The binder covers a largely helical face of a DUF4325 domain-containing protein from an unclassified Sulfurospirillum, where aromatic and aliphatic side chains lie among charged ones. The binder is a nanobody of 125 residues. All structures and outcomes here are computed, with binding judged from predicted complexes and never measured.

Target sequence: MFTIELKEFKPLTSHQIGIKIKDMVKSQLEQNDDLVILNFDGVDVCTDSFMQQLTTILSHEITFDTFRKRIKFTNLNDFLKDLVKSKLFSASKQVA

Starting nanobody: QVQLVESGGGSVQAGGSLRLSCAASGRTSSIDSMAWFRQAPGKERENVAVILVRSGSTYYAESVKGRFTISRDNAKNTVYLQMNSLKPEDTAVYYCAAIDDDGPFVAFASDYNYWGQGTQVTVSS

Predicted complex (target, then binder):
Amino acid sequence: MFTIELKEFKPLTSHQIGIKIKDMVKSQLEQNDDLVILNFDGVDVCTDSFMQQLTTILSHEITFDTFRKRIKFTNLNDFLKDLVKSKLFSASKQVA
Amino acid sequence: QVQLVESGGGSVQAGGSLRLSCAASGRTSSIDSMAWFRQAPGKERENVAVILVRSGSTYYAESVKGRFTISRDNAKNTVYLQMNSLKPEDTAVYYCAAIDDDGPFVAFASDYNYWGQGTQVTVSS
Repeated sequence: MFTIELKEFKPLTSHQIGIKIKDMVKSQLEQNDDLVILNFDGVDVCTDSFMQQLTTILSHEITFDTFRKRIKFTNLNDFLKDLVKSKLFSASKQVA
Repeated sequence: QVQLVESGGGSVQAGGSLRLSCAASGRTSSIDSMAWFRQAPGKERENVAVILVRSGSTYYAESVKGRFTISRDNAKNTVYLQMNSLKPEDTAVYYCAAIDDDGPFVAFASDYNYWGQGTQVTVSS
């Protein structure tokens, strides 16, 4: 397992920080077959533009199949859980 | 384990309404999300509507948005699908489904652990 501690990148307020972390995830996926864990411990909020990079955009860039197999979100609060589910539901309806 | 039983299907003229019910029993406290799927003959099973149990948030397929409403009665462990302005293309077997894990995916049939037997909805022109 490889864990990215998102609290180390606060504030999570822009698509630019989202792109940085997305690129870290993609780089890690190329190194081995480990799960990549996005750990939201210590994160209460983030912007929509940040989360879109880690959900909608990332899932399109690596495919939904890879995303489902290789990416895990942990320690999301209830608001962020709904945000992630909403983003991935919408993204799944867009044709690749 | 969780058991799901659908009811309320039937035949209706185009423009009509139906209300489907899905009663959940068993270990219902573990349910994270519930959904309605439908399958027309010769087609893949498709997601129609989702409700998140904890927050009450809902999501809809574009083809039913504004016409269908998913809702839940927590006291009865029952999920409903109110279907208004029905069209012949809504004709399908409707399935209730549930997820008992906290994963981020709720859109695909493969995300759902528990399924009902299905109820037929037929909309004639």

Numbering runs sequentially along each chain, without an antibody scheme. At the outset, CDR3 lies against the target's Phe64, Phe67, Arg68, Leu88 and Phe89, while CDR2 follows the helix from Asp78 to Phe89 and CDR1 reaches Lys85. Each variant is compared with the parent sequence, meaning the best design up to that point.

The first variant combines Pro104 to Val and Phe105 to Tyr in CDR3, and its predicted binding outperforms the starting design. Proline touches the target's Leu88, whereas valine reaches Val84 as well. Tyrosine keeps the phenylalanine's contacts with target residues Phe64, Phe67, Arg68 and Leu88. The added hydrophobic contact may help, but this comparison cannot divide the credit. Both replacements enter the parent sequence.

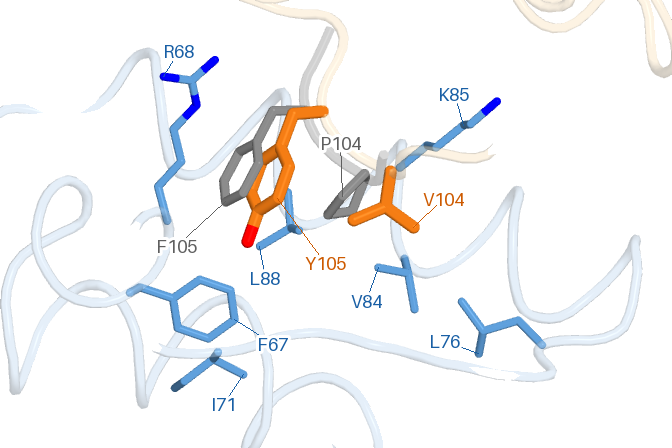
Pro104 to Val and Phe105 to Tyr near the target's Phe67, Arg68, Val84 and Leu88, with old side chains gray, new ones orange and target residues blue. Each close-up shows one of several predicted models, with close polar atoms joined by dashes; the text follows the consensus of the predictions, so the two can differ.

With Val106 to Ile in CDR3, the binder is predicted to hold the target more firmly. Both side chains rest against the target's Lys85 and Phe89. Isoleucine's extra carbon may fill the space between the lysine's aliphatic stem and the aromatic ring more completely. Ile106 is carried forward.

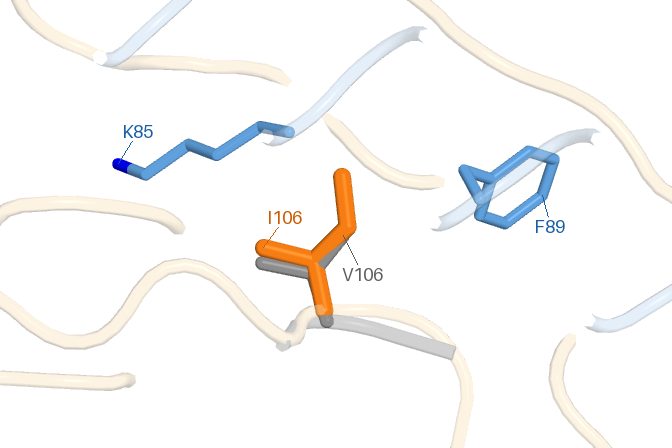
Val106 to Ile beside the target's Lys85 and Phe89.

Tyr59 to Arg, in CDR2, does not appreciably move predicted binding. Arginine preserves the tyrosine's packing against the target's Ser86 and Phe89 and adds a hydrogen bond to Ser86. The cost of burying part of a charged group may offset that bond. The parent sequence keeps Tyr59.

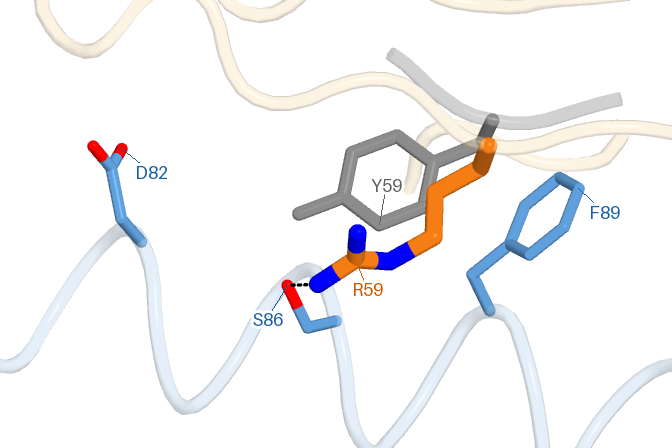
Tyr59 to Arg with the target's Asp82, Ser86 and Phe89.

The Leu52 to Lys variant, also in CDR2, falls far below the parent sequence in predicted binding. Leucine lies against the target's Asp82 and Lys85. Lysine forms a salt bridge with the first but brings a like charge near the second. The binder's Arg54 also loses its packing on target Asp78, while its Asn47 gains contact with target Phe89. A neutral side chain seems better suited to a spot flanked by opposite charges, and Leu52 stays.

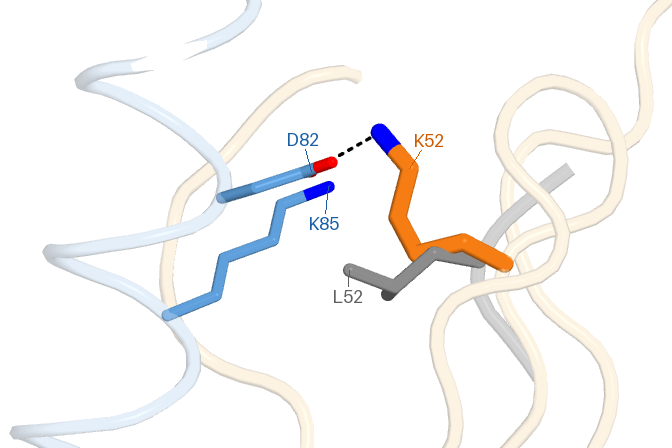
Leu52 to Lys beside the target's Asp82 and Lys85.

With Ser110 to Lys in CDR3, the modelled hold on the target is firmer. Serine's hydrogen bond to the target's Arg68 gives way to packing against that residue, with the two positive charges close together. The longer side chain may add enough contact to outweigh the repulsion, though the contacts do not clearly explain the gain. Lys110 joins the parent sequence.

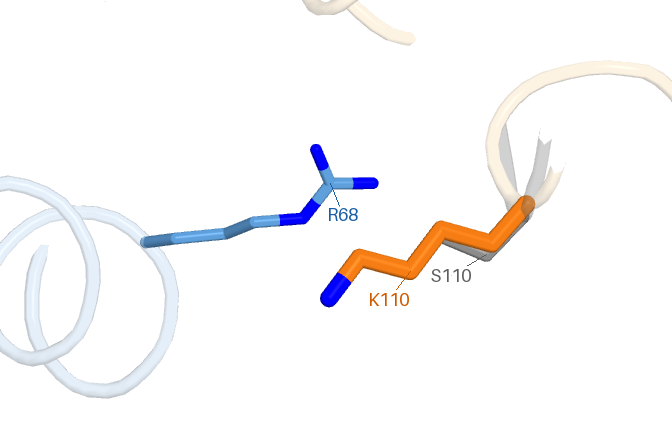
Ser110 to Lys next to the target's Arg68.

Val104 to Pro, which restores the starting residue, impairs predicted binding. Proline retains contact with the target's Leu88 but loses Val84, and new packing between the binder's Asp102 and target Lys81 does not compensate. This isolates a benefit of valine, probably its wider hydrophobic contact, and leaves the contribution of Tyr105 over phenylalanine unknown. Val104 is retained.

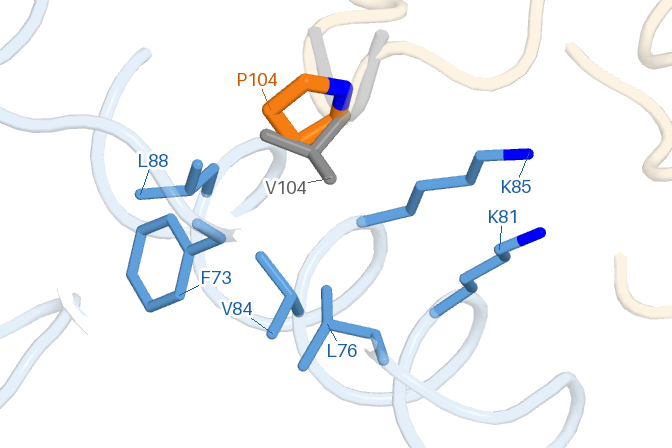
Val104 to Pro among the target's Phe73, Leu76, Val84 and Leu88.

The Ser55 to Lys variant in CDR2 underperforms the parent sequence in predicted binding. Serine makes a hydrogen bond to the target's Asp82, which lysine only grazes despite its complementary charge. A short hydroxyl-bearing side chain seems to match the distance better than a long, flexible one. Ser55 stays.

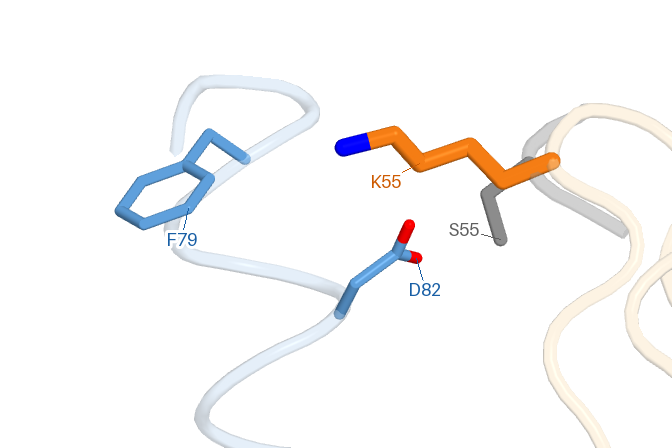
Ser55 to Lys near the target's Phe79 and Asp82.

With Leu52 to Ile in CDR2 and Gly103 to Gln in CDR3, the binder is expected to hold the target less firmly. Isoleucine makes only faint contact with the target's Asp82 and Lys85, where leucine packs. Binder position 103 just brushes target Lys85 with either residue. Isoleucine branches closer to the backbone and may fit less well, but the loss of glycine's flexibility could also matter. Neither replacement is kept.

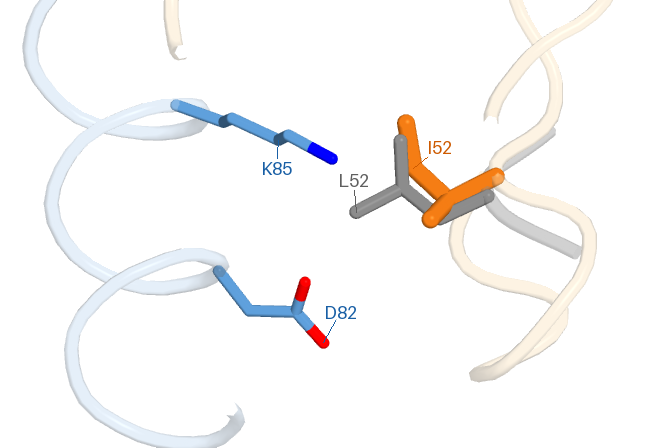
Leu52 to Ile beside the target's Asp82 and Lys85.

Asp32 to Asn, in CDR1, leaves computed binding about where it is. The salt bridge to the target's Lys85 becomes a hydrogen bond, and the binder's Ser33 gains another to the same lysine. Neutral polar partners can apparently stand in for the charge. The parent sequence keeps Asp32.

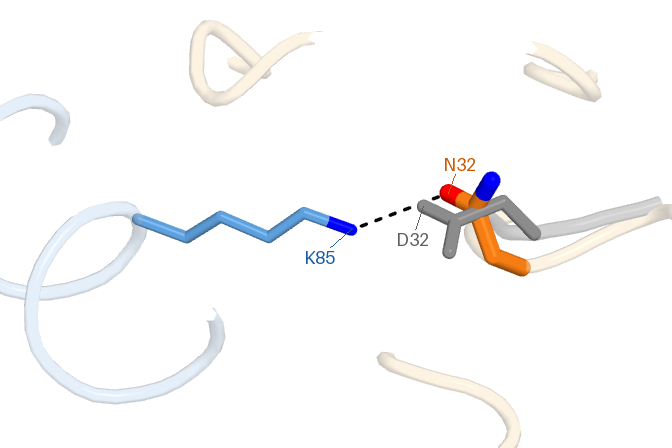
Asp32 to Asn facing the target's Lys85.

The variant pairing Val50 to Tyr in CDR2 with Tyr105 to Asp in CDR3 falls far short of the parent sequence in predicted binding. In the parent sequence, Val50 only skims the target's Phe89, while Tyr105 lies against target Phe64, Phe67, Arg68 and Leu88. The variant's placement on the target is too uncertain to read new contacts from it or to blame either replacement. Both are dropped.

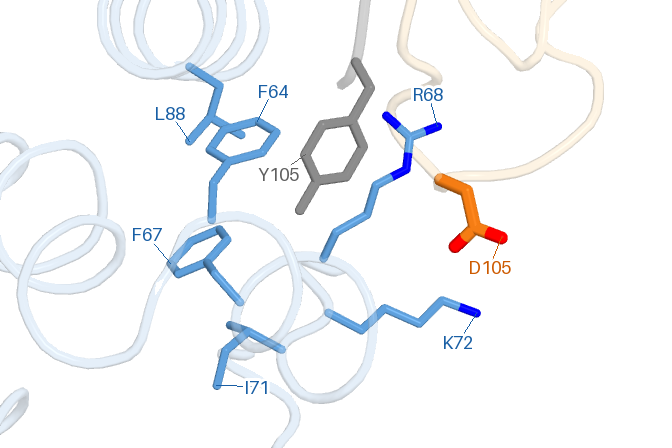
Tyr105 to Asp, overlaid on the parent sequence's pose, with the target's Phe64, Phe67, Arg68 and Leu88.

With Tyr105 to Gln, the predicted grip on the target loosens. Glutamine keeps the contact with the target's Arg68 but gives up Phe64, Phe67 and Leu88. The binder's Val104 now reaches target Phe73 and its Lys110 forms a salt bridge with target Asp65, without making up the difference. A polar amide seems a poor substitute for a ring on this hydrophobic patch, so Tyr105 stays.

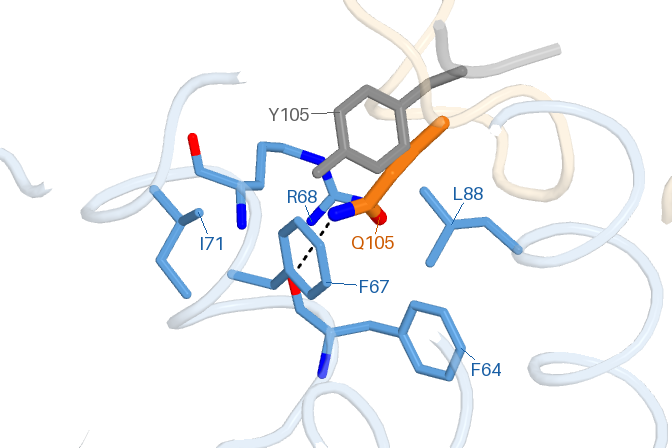
Tyr105 to Gln among the target's Phe64, Phe67, Arg68 and Leu88.

Tyr105 to Asp, this time alone, severely impairs predicted binding. Aspartate loses the target's Phe64 and Phe67 and scarcely reaches Arg68 or Leu88, although the binder's Val104 gains packing on target Lys85. A short, charged side chain probably leaves the patch uncovered. This replacement could account for the earlier loss when paired with Val50 to Tyr, whose own effect remains unknown. It is not kept.

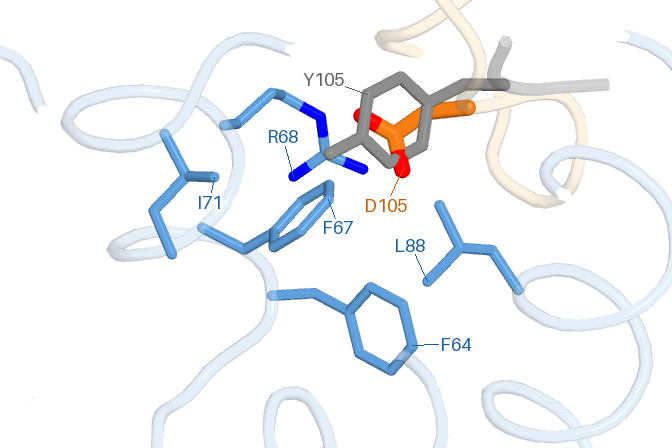
Tyr105 to Asp among the target's Phe64, Phe67, Arg68 and Leu88.

The Ala107 to Val variant in CDR3 trails the parent sequence by a wide margin in modelled binding. Alanine rests on the target's Phe89, and valine touches both Phe89 and Ser92. The added contact does not explain the loss, but a branched side chain may crowd a close fit or strain the loop. Ala107 remains.

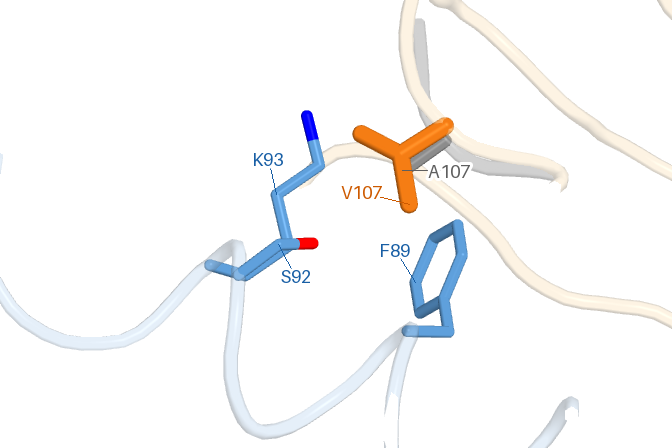
Ala107 to Val near the target's Phe89, Ser92 and Lys93.

With Ser33 to Pro in CDR1 and Leu52 to Val in CDR2, the binder is predicted to hold the target far less firmly. Proline loses serine's light touch on the target's Lys85, and the shorter valine hardly reaches target Asp82 or Lys85. The binder's Asp32 also loses its salt bridge to that lysine, and its Arg54 brings a positive charge close to it. Either replacement could be responsible, and neither is adopted.

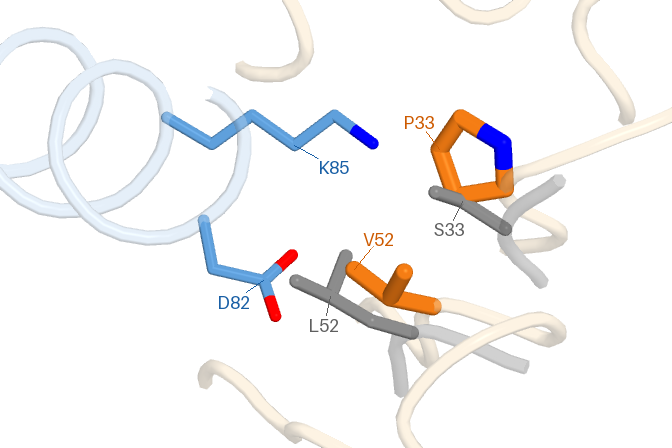
Ser33 to Pro and Leu52 to Val with the target's Asp82 and Lys85.

Ile106 to Glu sharply weakens predicted binding. Glutamate still lies along the target's Lys85 and forms a salt bridge with it, but leaves Phe89. The binder's Asp32 gains a salt bridge to target Lys81, and its Ser33 a hydrogen bond to target Lys85. Hydrophobic contact with the ring appears to be worth more than these polar gains, consistent with isoleucine's advantage over valine. Ile106 stays.

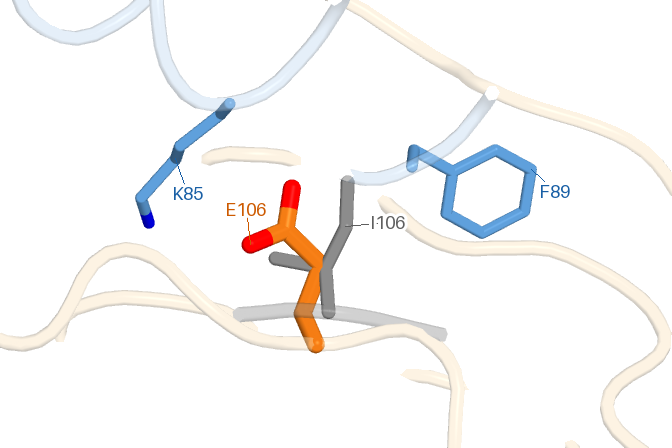
Ile106 to Glu beside the target's Lys85 and Phe89.

The variant with Asp102 to Ser and Tyr105 to Asn, both in CDR3, greatly underperforms the parent sequence in computed binding. Binder position 102 has only marginal contact with the target's Lys81 either way. Asparagine keeps just target Phe67 of the tyrosine's partners, and the binder's Lys110 again pairs with target Asp65. Losing the ring is the likelier cause, given the single replacements at 105, though the serine is not tested alone. Both are discarded.

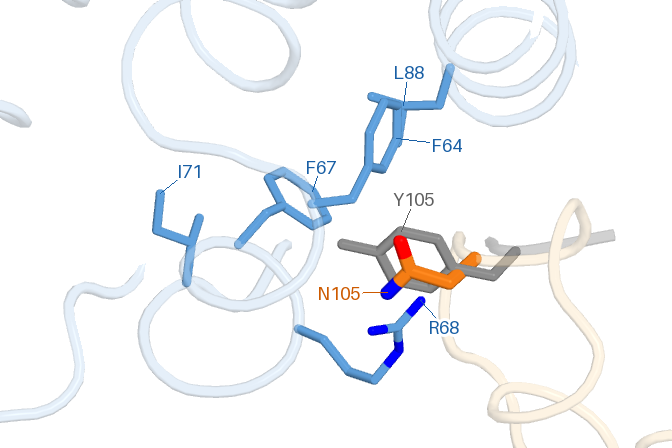
Tyr105 to Asn among the target's Phe64, Phe67, Arg68 and Leu88.

With Val104 to Gly, the predicted hold on the target is much weaker. Glycine loses the target's Val84 and only brushes Lys85 and Leu88. The binder's Leu52 stops packing on target Asp82, while its Ser57 gains a hydrogen bond to that residue and its Lys110 a salt bridge to target Asp65. The order of valine, then proline, then glycine follows their hydrophobic contact, and glycine may also loosen the loop. Val104 stays.

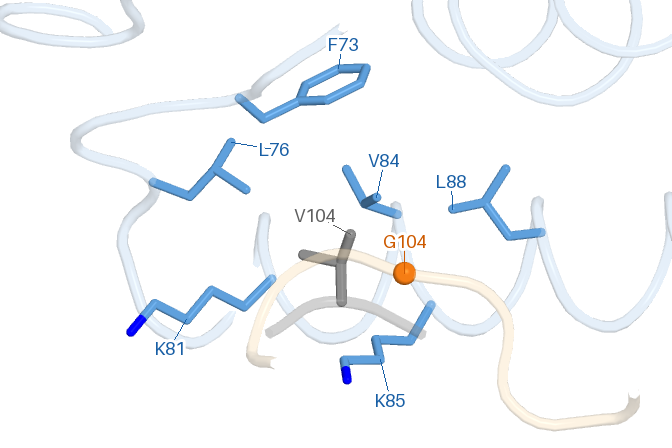
Val104 to Gly among the target's Phe73, Leu76, Val84 and Leu88.

Leu52 to Glu and Ser57 to Asn, together in CDR2, greatly impair modelled binding. Glutamate packs against the target's Lys85 and forms a salt bridge with it, but sits near the like charge of Asp82. Asn57 grazes that aspartate, where Ser57 has no consistent target contact in the parent sequence, and the binder's Ser55 loses its hydrogen bond to it. CDR3 gains contacts with target Lys85, Arg68 and the backbone of Ile71, to no net benefit. The charge conflict mirrors that of lysine at 52 and is a plausible cause, although it is not isolated. Neither replacement is kept.

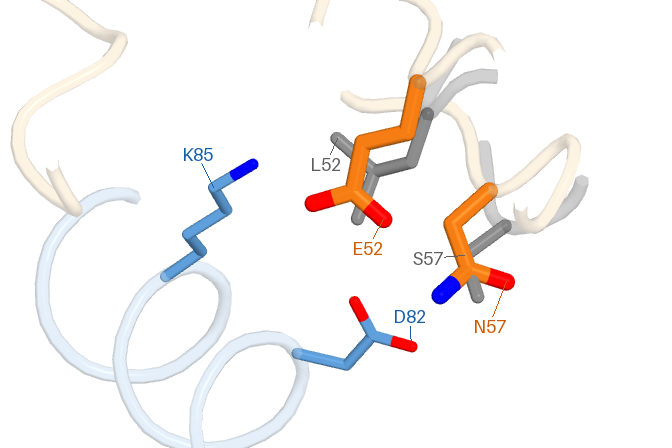
Leu52 to Glu and Ser57 to Asn with the target's Asp82 and Lys85.

The Ser33 to Gly variant in CDR1 underperforms the parent sequence in predicted binding. Serine's slight contact with the target's Lys85 disappears, along with the salt bridge from binder Asp32 to that lysine and the packing of binder Leu52 on target Asp82. The same salt bridge is lost in the variant with proline at 33, so serine may help position its neighbors. Ser33 is retained.

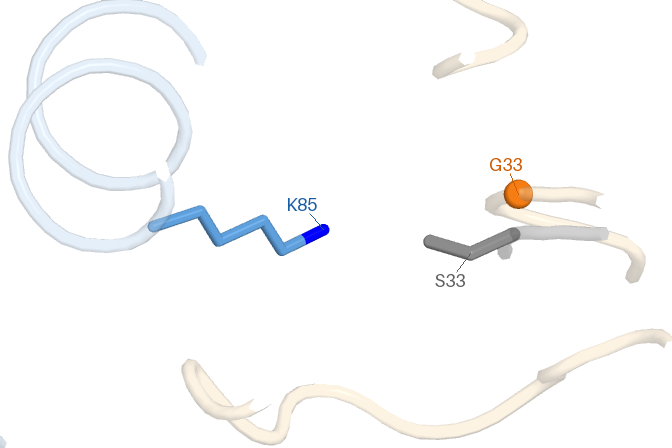
Ser33 to Gly near the target's Lys85.

The best design overall carries Pro104 to Val, Phe105 to Tyr, Val106 to Ile and Ser110 to Lys, all in CDR3. Its predicted binding is far better than that of the starting nanobody, and its interface is modelled with confidence.

Final nanobody: QVQLVESGGGSVQAGGSLRLSCAASGRTSSIDSMAWFRQAPGKERENVAVILVRSGSTYYAESVKGRFTISRDNAKNTVYLQMNSLKPEDTAVYYCAAIDDDGVYIAFAKDYNYWGQGTQVTVSS

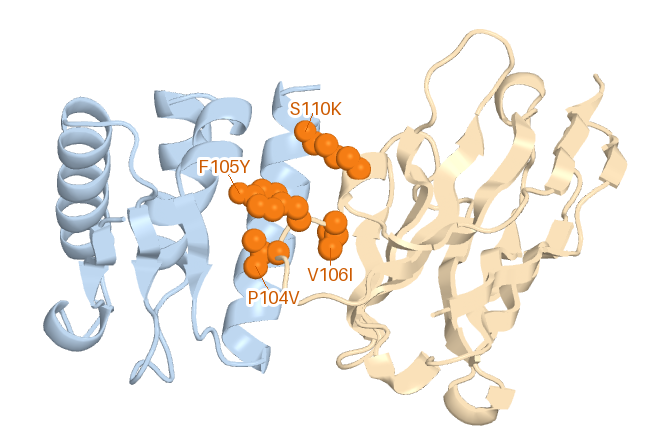
The whole final complex, with the target pale blue, the binder pale orange and the side chains that differ from the start as orange spheres.

On this target, the predictions favor a closely fitted hydrophobic stretch in CDR3. They call for valine at binder position 104 against the target's Val84 and Leu88, an aromatic ring at 105 against Phe64, Phe67, Arg68 and Leu88, isoleucine at 106 against Lys85 and Phe89, and a small alanine at 107 against Phe89. Lysine is preferred to serine at 110, beside target Arg68. The binder's Phe108, against target Phe64 and Ser92, and its Asp111, paired with target Arg68, also contribute contacts but are never varied.

Around the target's Asp82 and Lys85, the predictions favor leucine at binder position 52, serine at 33 and 55, and a polar partner for the lysine at 32, where aspartate and asparagine serve about equally. Binder position 59 accepts tyrosine or arginine. They argue against charge at 52, glycine or proline at 104, small polar side chains at 105, an acid at 106 and added bulk at 107. Above all, they disfavor giving up well-fitted packing to gain a salt bridge.